A phenylalanine on one strand of the target, a protein-tyrosine-phosphatase from the Terrabacteria group, sits at the heart of this site, with an alanine-rich helix on one side and loops carrying acidic residues on the other. The binder is a 72-residue minibinder. All structures and outcomes here are computational predictions, not experimental measurements.

Target sequence: MANYHELIEGKVYIGGENALLEALQEQEITDVFDLRDTGTKAEGFPEHVTRHHFPIVEDEGGQEDSVQAAIQAVTAAVNDGKTVYFHCAGGRNRTGTVATGVLLELGHAANVEEAEALAKEKRPDINIKQDMRDILKGFYSSK

Starting binder: MPNLSREEAEAIIADLYRQYVEVRARIKAAGPAGASPEDKERARRLSRLLNRYYFYHMLNFPGVSFDGVEDQ

This is the structural model for those sequences.
């Protein structure tokens, strides 16, 4: 039973920090996006995998820029042909928020509600808090 | 964004990250009700700068991880 999930077949994997090394052992991931506000590279992190740190803070407000940056960075890596994993601590709120944005940016869903539903279908653990949902709607719901 | 070498970009990121970790530690120690608005705003500014330089590094030095100060 995997503690991480495939968001976009062969391209995008998501989970918590606790599933990172398992995902790296099982999938051909080249780029990892660490969404924790602070955190260090895991012991045993493979040399051939690139780590990127795009911090997102929970429960303090003011995260529009940080959420946007993470979505844009992951999207850019996927559009460049990379296979990616992104995570926060638990893979629920911040990871779910970025997963929803990535699905929208890559055209897998038409609106925030549809994208969130698709992300939850892939990873049932996703639980996006209201402040993060408001951020996503600010970016995408004018359509 | 200027044309930075890898070493220049990494030095800037390391300095910004050190400041960011320090401010985040102060905010966490003070707790939600105790953290100053100034520290919260400084953390947001540092995060925005870090995001810009991390994005620059990702785009201009593909396949190169920047491990940061915490990986020393």
């Amino acid at each position: 039973m995997a503690n991480y999930h495939e968001l976009i077949e062969g391209k995008v994997y998501i989970g918590g920090e606790n599933a990172l090394l398992e995902a790296l052992q099982e999938q051909e991931i080249t780029d990892v996006f660490d969404l924790r506000d602070t955190g260090t590279k895991a012991e045993g992190f493979p040399e051939h995998v690139t780590r990127h740190h795009f911090p997102i803070v929970e429960d303090e407000g003011g995260q529009e820029d940080s959420v946007q940056a993470a979505i844009q960075a992951v999207t850019a890596a996927v559009n460049d042909g990379k296979t990616v994993y992104f995570h926060c601590a638990g893979g629920r709120n911040r990871t779910g928020t970025v997963a929803t944005g990535v699905l929208l940016e890559l055209g897998h869903a038409a609106n925030v509600e549809e994208a969130e539903a698709l992300a939850k279908e892939k990873r049932p653990d996703i639980n996006i808090k209201q402040d993060m949902r408001d951020i996503l709607k600010g970016f995408y719901s004018s359509k | 964004m200027p044309n930075l070498s890898r070493e220049e970009a990494e030095a800037i990121i390391a300095d910004l990250y050190r400041q960011y970790v320090e401010v985040r530690a102060r905010i966490k120690a003070a707790g939600p009700a105790g953290a100053s608005p100034e520290d919260k705003e400084r953390a947001r500014r540092l995060s925005r700068l870090l995001n810009r330089y991390y994005f620059y590094h990702m785009l201009n030095f593909p396949g190169v991880s920047f491990d940061g100060v915490e990986d020393q």

That phenylalanine is target F54. The binder's second helix lies against it and the neighboring target helix, its first helix reaches target D37, T38 and E60, and its tail runs along the target's strand. Each mutant is built on the running best and compared with it. Substitutions are always in the binder.

The first mutant combines I27→H, Y54→R and F55→L. In the first helix, I27 only grazes target E60; in the second, Y54 rests on target H53 and F54, and F55 on target F54, Q72 and A73. The calculation finds little difference, so the starting design stays. R54 and L55 keep the same packing partners, and R54 adds a hydrogen bond to the target H53 backbone. Long or branched side chains can apparently stand in for these rings.

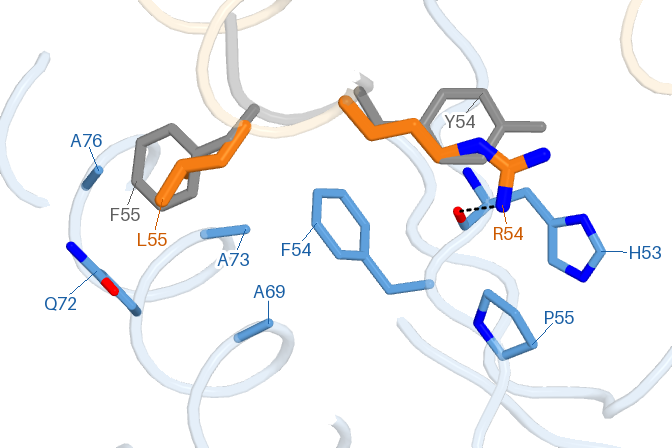
F55→L and Y54→R near target H53, F54, Q72 and A73, with old side chains gray, new ones orange and target residues blue. Dashes in these pictures mark polar contacts in a single prediction; the text follows the consensus of the predictions, so the two can differ.

Next come Y20→F, where the first-helix tyrosine touches target T38 and P55, and M58→Q, where the second-helix methionine nestles among target F33, H52 and A73. This mutant is disfavored by the calculation and has no reliable docked arrangement. A polar amide may suit that largely nonpolar pocket poorly, though the missing tyrosine hydroxyl could also matter.

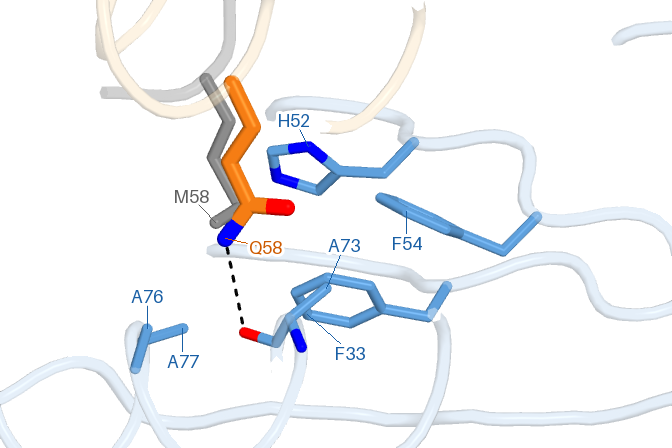
M58→Q among target F33, H52, F54 and A73.

M58→K changes the same pocket residue, alongside S65→Q in the tail, where serine touches target T50 and hydrogen-bonds to the backbone of target V49 and R51. The result is a much poorer predicted binder that the model cannot place with confidence. Burying a charge is a plausible cost, but it cannot be separated from the tail substitution.

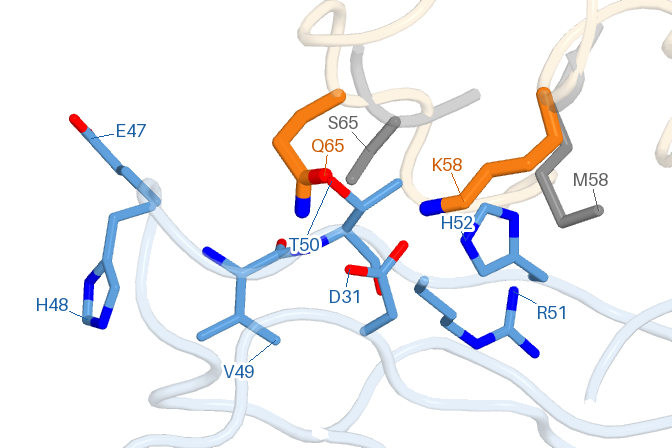
M58→K and S65→Q laid onto the earlier design's pose, with target V49, T50, R51 and H52.

F55→Y adds a hydroxyl to the ring lying on target F54, Q72 and A73, while G63→Q replaces a loop glycine that brushes target T50. By the model, this mutant is less likely to bind, and its placement is uncertain. The hydroxyl may lack a partner, or the loop may need glycine's flexibility.

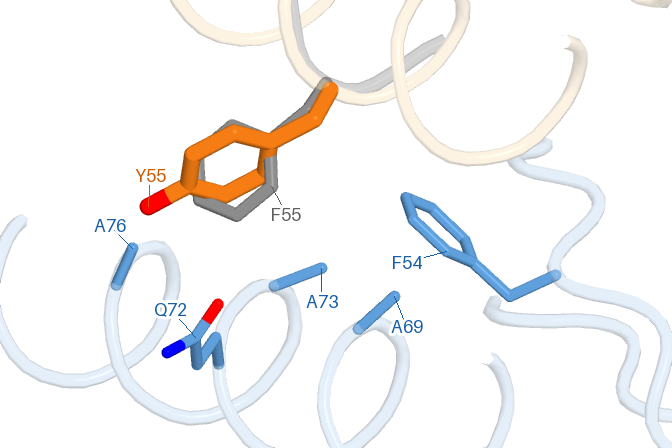
F55→Y beside target F54, Q72 and A73.

Another mutant carries V21→S, R48→H and D71→Y. V21 and D71 make only glancing contact with target T38 and K41, respectively, whereas second-helix R48 forms a salt bridge with target D65. The combination is computed to be strongly unfavorable and yields no dependable complex. Histidine, shorter and mostly neutral, would replace that bridge poorly, although any of the three could be responsible.

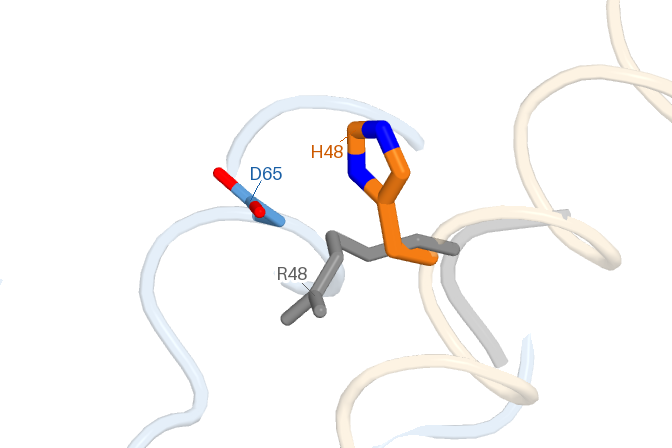
R48→H next to target D65.

Y20→W, on its own, enlarges the ring that meets target T38 and P55. It is favored by the calculation and becomes the running best. W20 packs against target D37, P55 and V57 and hydrogen-bonds to the D37 backbone, while binder Y54 now also reaches target P55. The indole probably suits this spot because it offers both a broad nonpolar face and an NH donor.

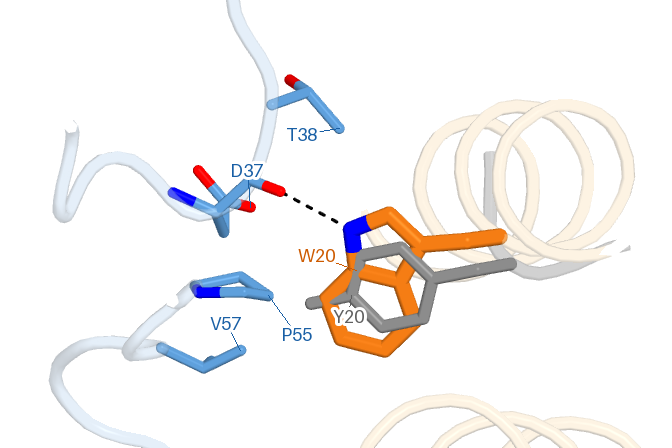
Y20→W with target D37, T38, P55 and V57.

In this design S65 just skims target V49, and S65→D gives it a negative charge. The mutant is a poorer predicted binder, even though D65 forms a salt bridge with target K41 and a hydrogen bond to the target R51 backbone. These contacts do not explain the decline.

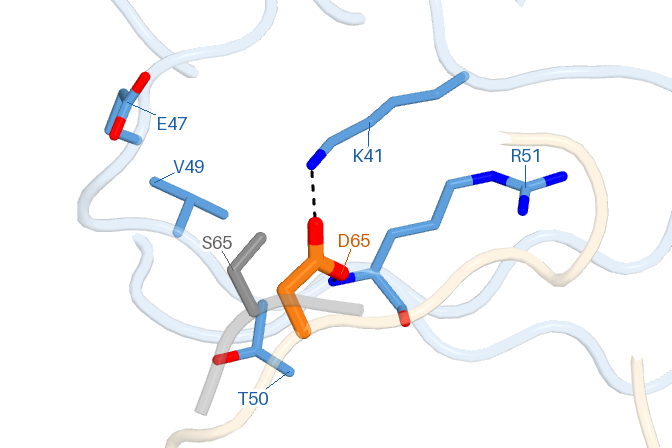
S65→D near target K41, V49 and R51.

N51→R, Y54→W and D67→Y all add bulk. N51 sits on target A69, Y54 covers target H53, F54 and P55, and tail residue D67 pairs with target K41. The calculation strongly disfavors the set. The binder shifts: its R51 meets target D65 and S66, W54 retains only target F54, and Y67 lands on target H52, H53 and F54. W20 loses its hydrogen bond and its contact with target V57, suggesting that the larger side chains pull the first helix out of position.

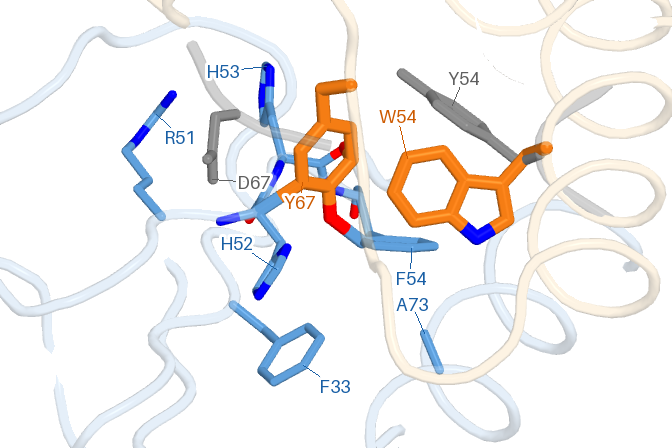
D67→Y and Y54→W near target H52, H53 and F54, with the old binder laid onto the new pose.

S47→N alters a second-helix serine that hardly reaches target S66. The computed effect is about neutral, and it is not kept. N47 hydrogen-bonds to target Q63 and the target P55 backbone, but these gains may only repay the cost of taking the polar groups out of water.

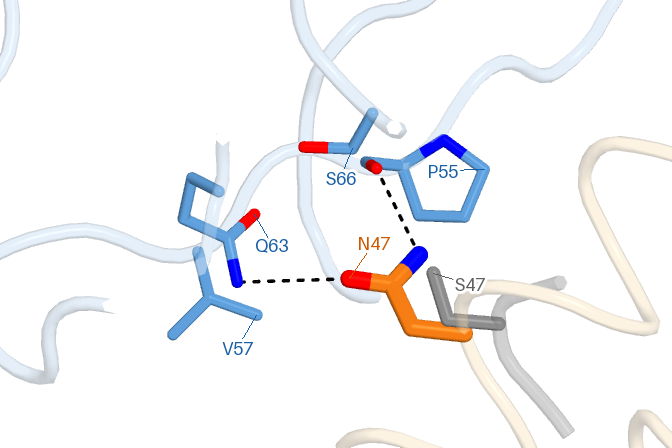
S47→N with target P55, Q63 and S66.

W20→R replaces the indole that lies on target D37, P55 and V57. The mutant is far less likely to bind, by the model, and no convincing pose emerges. Despite the nearby acid, this position seems to need a broad ring more than a positive charge.

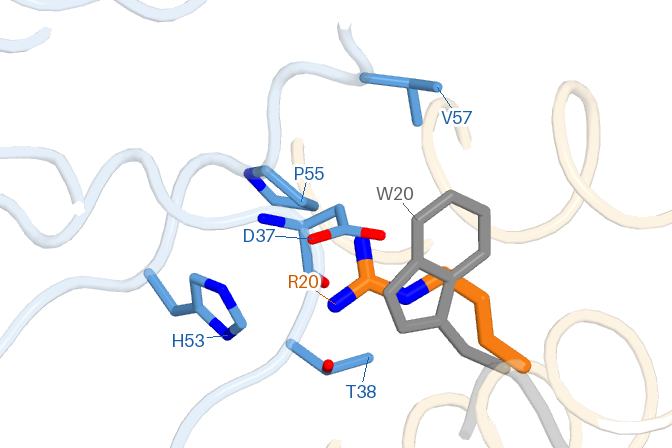
W20→R laid onto the earlier design's pose, with target D37, P55 and V57.

S47→N returns, again replacing the serine near target S66, now with F66→T at a tail position that has no consistent target contact. This is a much better predicted binder and becomes the running best. N47 hydrogen-bonds to target Q63, T66 lightly touches target R51 and H53, and R48 regains packing on target D65. Since N47 alone was neutral, T66 appears to make the difference, at least in its company. Its own contacts explain little; removing the ring may let the tail settle differently.

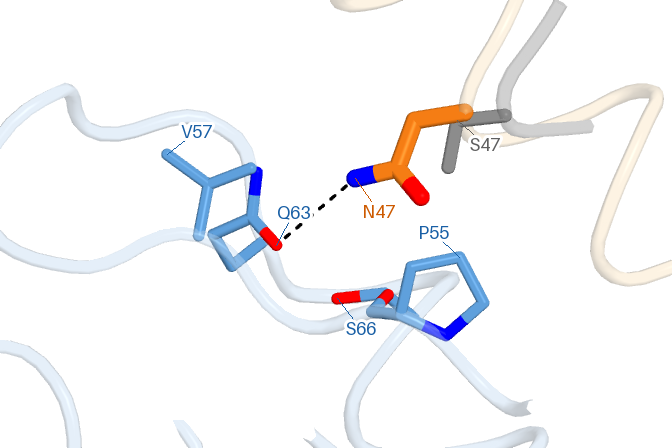
S47→N beside target P55, V57, Q63 and S66.

S65→D is tried on this background, where serine hydrogen-bonds to the target R51 backbone. The calculation is essentially indifferent, and the running best stands. D65 pairs with target K41 and packs against target T50 and R51, perhaps an even trade for the serine's bond.

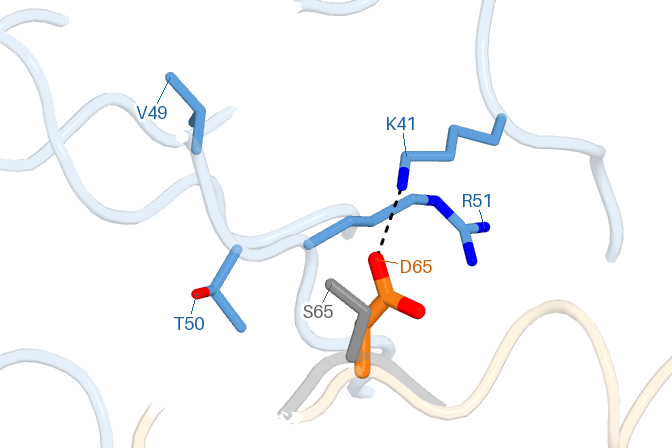
S65→D with target K41, T50 and R51.

R24→K and K28→E change the first helix's basic pair. R24 bridges to target D37 and E60 and lies on target T38 and V57; K28 bridges to D37 and hydrogen-bonds to T38. The change is computed to be unfavorable. K24 keeps only the D37 bridge, E28 has no lasting contact, and W20 loses its hydrogen bond. Lysine probably cannot span the acids as arginine does, and glutamate would be repelled by them.

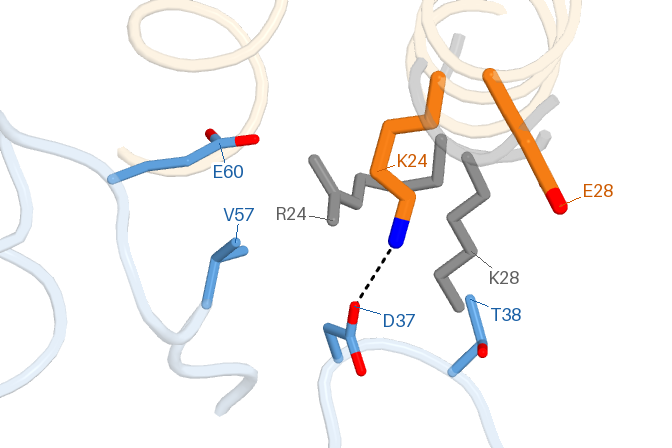
R24→K and K28→E facing target D37, T38, V57 and E60.

R24→P replaces the same bridging arginine, together with E70→D in the tail, where glutamate now forms a salt bridge with target R51 and a hydrogen bond with target H53. The model rates this mutant less likely to bind. P24 makes no regular contact, and D70 only brushes H53. Proline removes the charge and may distort the helix, while aspartate is probably too short.

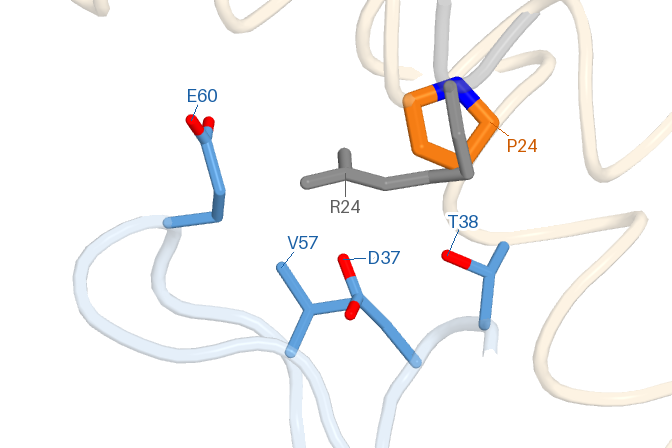
R24→P near target D37, T38, V57 and E60.

N47→T and Y54→G replace the hydrogen-bond partner of target Q63 and the ring covering target H53, F54 and P55. They are heavily disfavored by the calculation. T47 scarcely reaches target S66, G54 scarcely reaches target F54, and W20 loses its hydrogen bond and its packing on target V57. Glycine may loosen the helix, though the effect of T47 is not isolated.

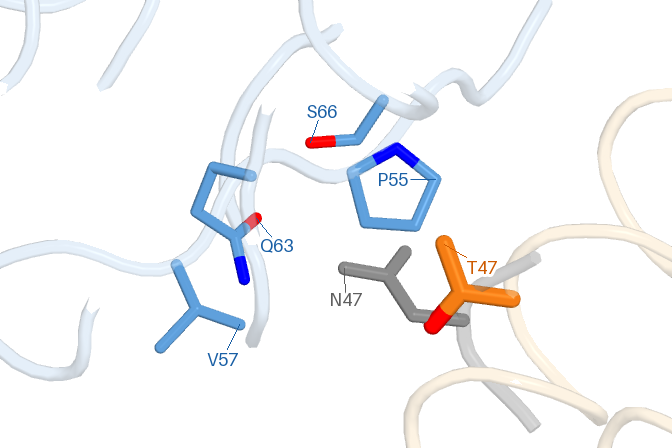
N47→T beside target P55, Q63 and S66.

M58→S shortens the side chain among target F33, H52 and A73, and S65→Q replaces the serine bonded to the target R51 backbone. This is a far poorer predicted binder, without a trustworthy pose. Serine would leave the pocket underfilled, consistent with the other polar replacements of M58, though Q65 may contribute.

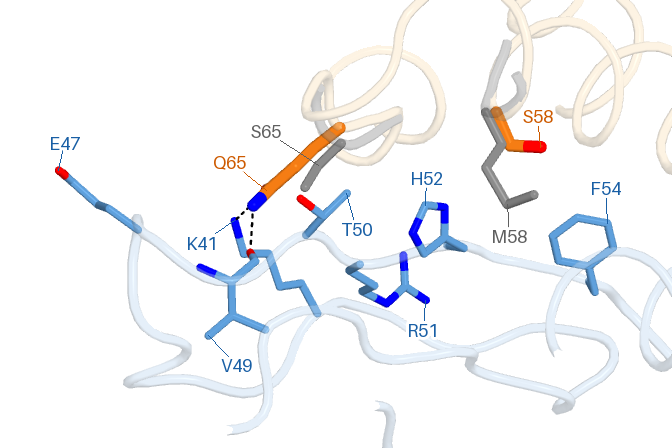
S65→Q and M58→S with target T50, R51, H52 and F54.

Y17→M, R44→E and E70→Q come together. First-helix Y17 leans on target H53, second-helix R44 skirts target E60, G61 and G62, and E70 engages target R51 and H53. The mutant is computed to be unfavorable. M17 still packs on H53, but E44 has no stable contact and Q70 makes only faint ones. Losing the tail's salt bridge, or putting an acid near target E60, could account for it.

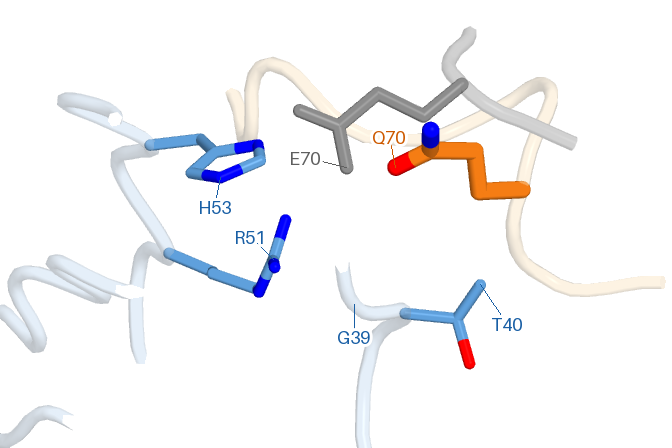
E70→Q near target G39, T40, R51 and H53, with the old binder laid onto the new pose.

I27→L changes a residue at the fringe of target E60, and Y54→E replaces the ring over target H53, F54 and P55. Binding is less likely, by the model. L27 makes no sustained contact, E54 touches only target F54, and N47 loses its bond to target Q63. A carboxylate may be poorly accommodated against this nonpolar surface.

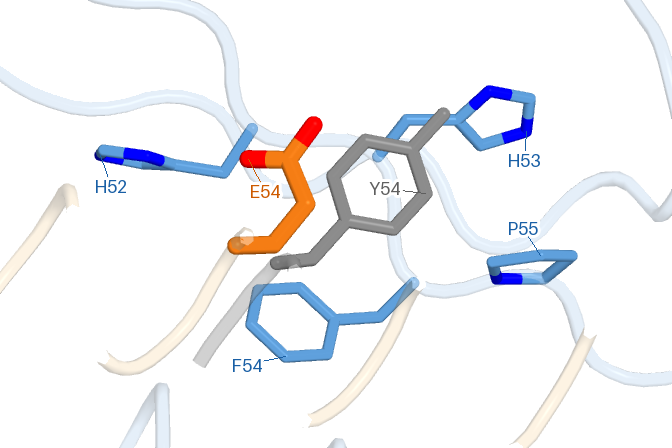
Y54→E with target H53, F54 and P55.

R52→E, Y54→A and S65→D form another mutant. Second-helix R52 has no persistent target contact, Y54 covers target H53, F54 and P55, and S65 bonds to the target R51 backbone. The calculation favors it, making it the running best. A54 still touches target F54, and Y17 gains a hydrogen bond to the target G39 backbone. However, E52 and D65 make no steady contacts, and N47 loses its bond to target Q63, so the contacts explain the gain poorly. Alanine may keep the helix firm in a way glycine cannot, but no single substitution can take the credit.

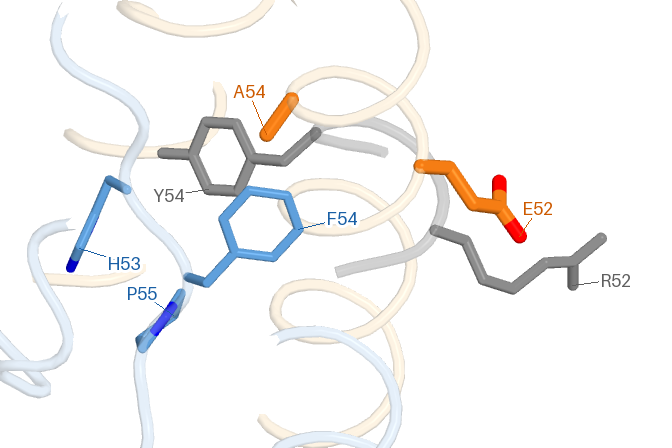
Y54→A and R52→E with target H53, F54 and P55.

That mutant is the overall best, a much better predicted binder than the start, with a confidently modelled interface. It carries Y20→W, S47→N, R52→E, Y54→A, S65→D and F66→T.

Final binder: MPNLSREEAEAIIADLYRQWVEVRARIKAAGPAGASPEDKERARRLNRLLNEYAFYHMLNFPGVDTDGVEDQ

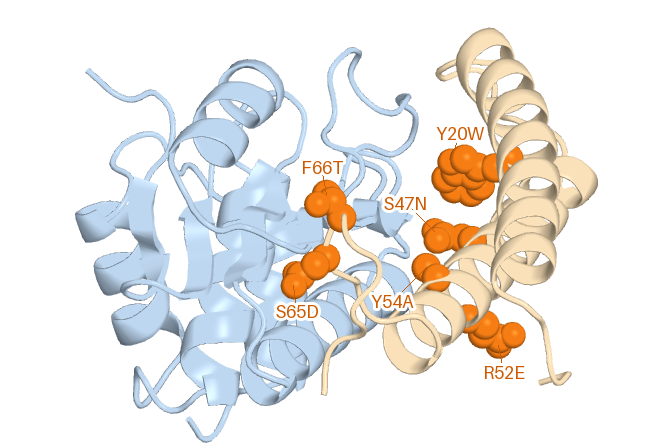
The final complex, with the target pale blue, the binder pale orange and side chains that differ from the start as orange spheres.

For this target, the predictions favor tryptophan at binder position 20, against target D37, P55 and V57, which is the clearest single-substitution result. They also favor keeping R24 and K28 opposite the acidic loops, and the best design retains Y17 on target H53. On the second helix, they favor nonpolar side chains: phenylalanine, or perhaps leucine, at 55 against target F54, Q72 and A73, and methionine at 58 among target F33, H52 and A73. N51 and position 54 complete the contact with target F54, and alanine suffices at 54 in the final combination. In the tail, they favor threonine over phenylalanine at 66, tested alongside N47, and keeping E70.

The predictions argue against arginine at 20 and, on the weaker evidence of combined substitutions, against polar residues at 58, glycine or glutamate at 54, added bulk at 51, 54 and 67 together, and weakening the basic pair at 24 and 28. An extra hydrogen bond or salt bridge does not by itself make a better predicted binder, as the substitutions at 47 and 65 show.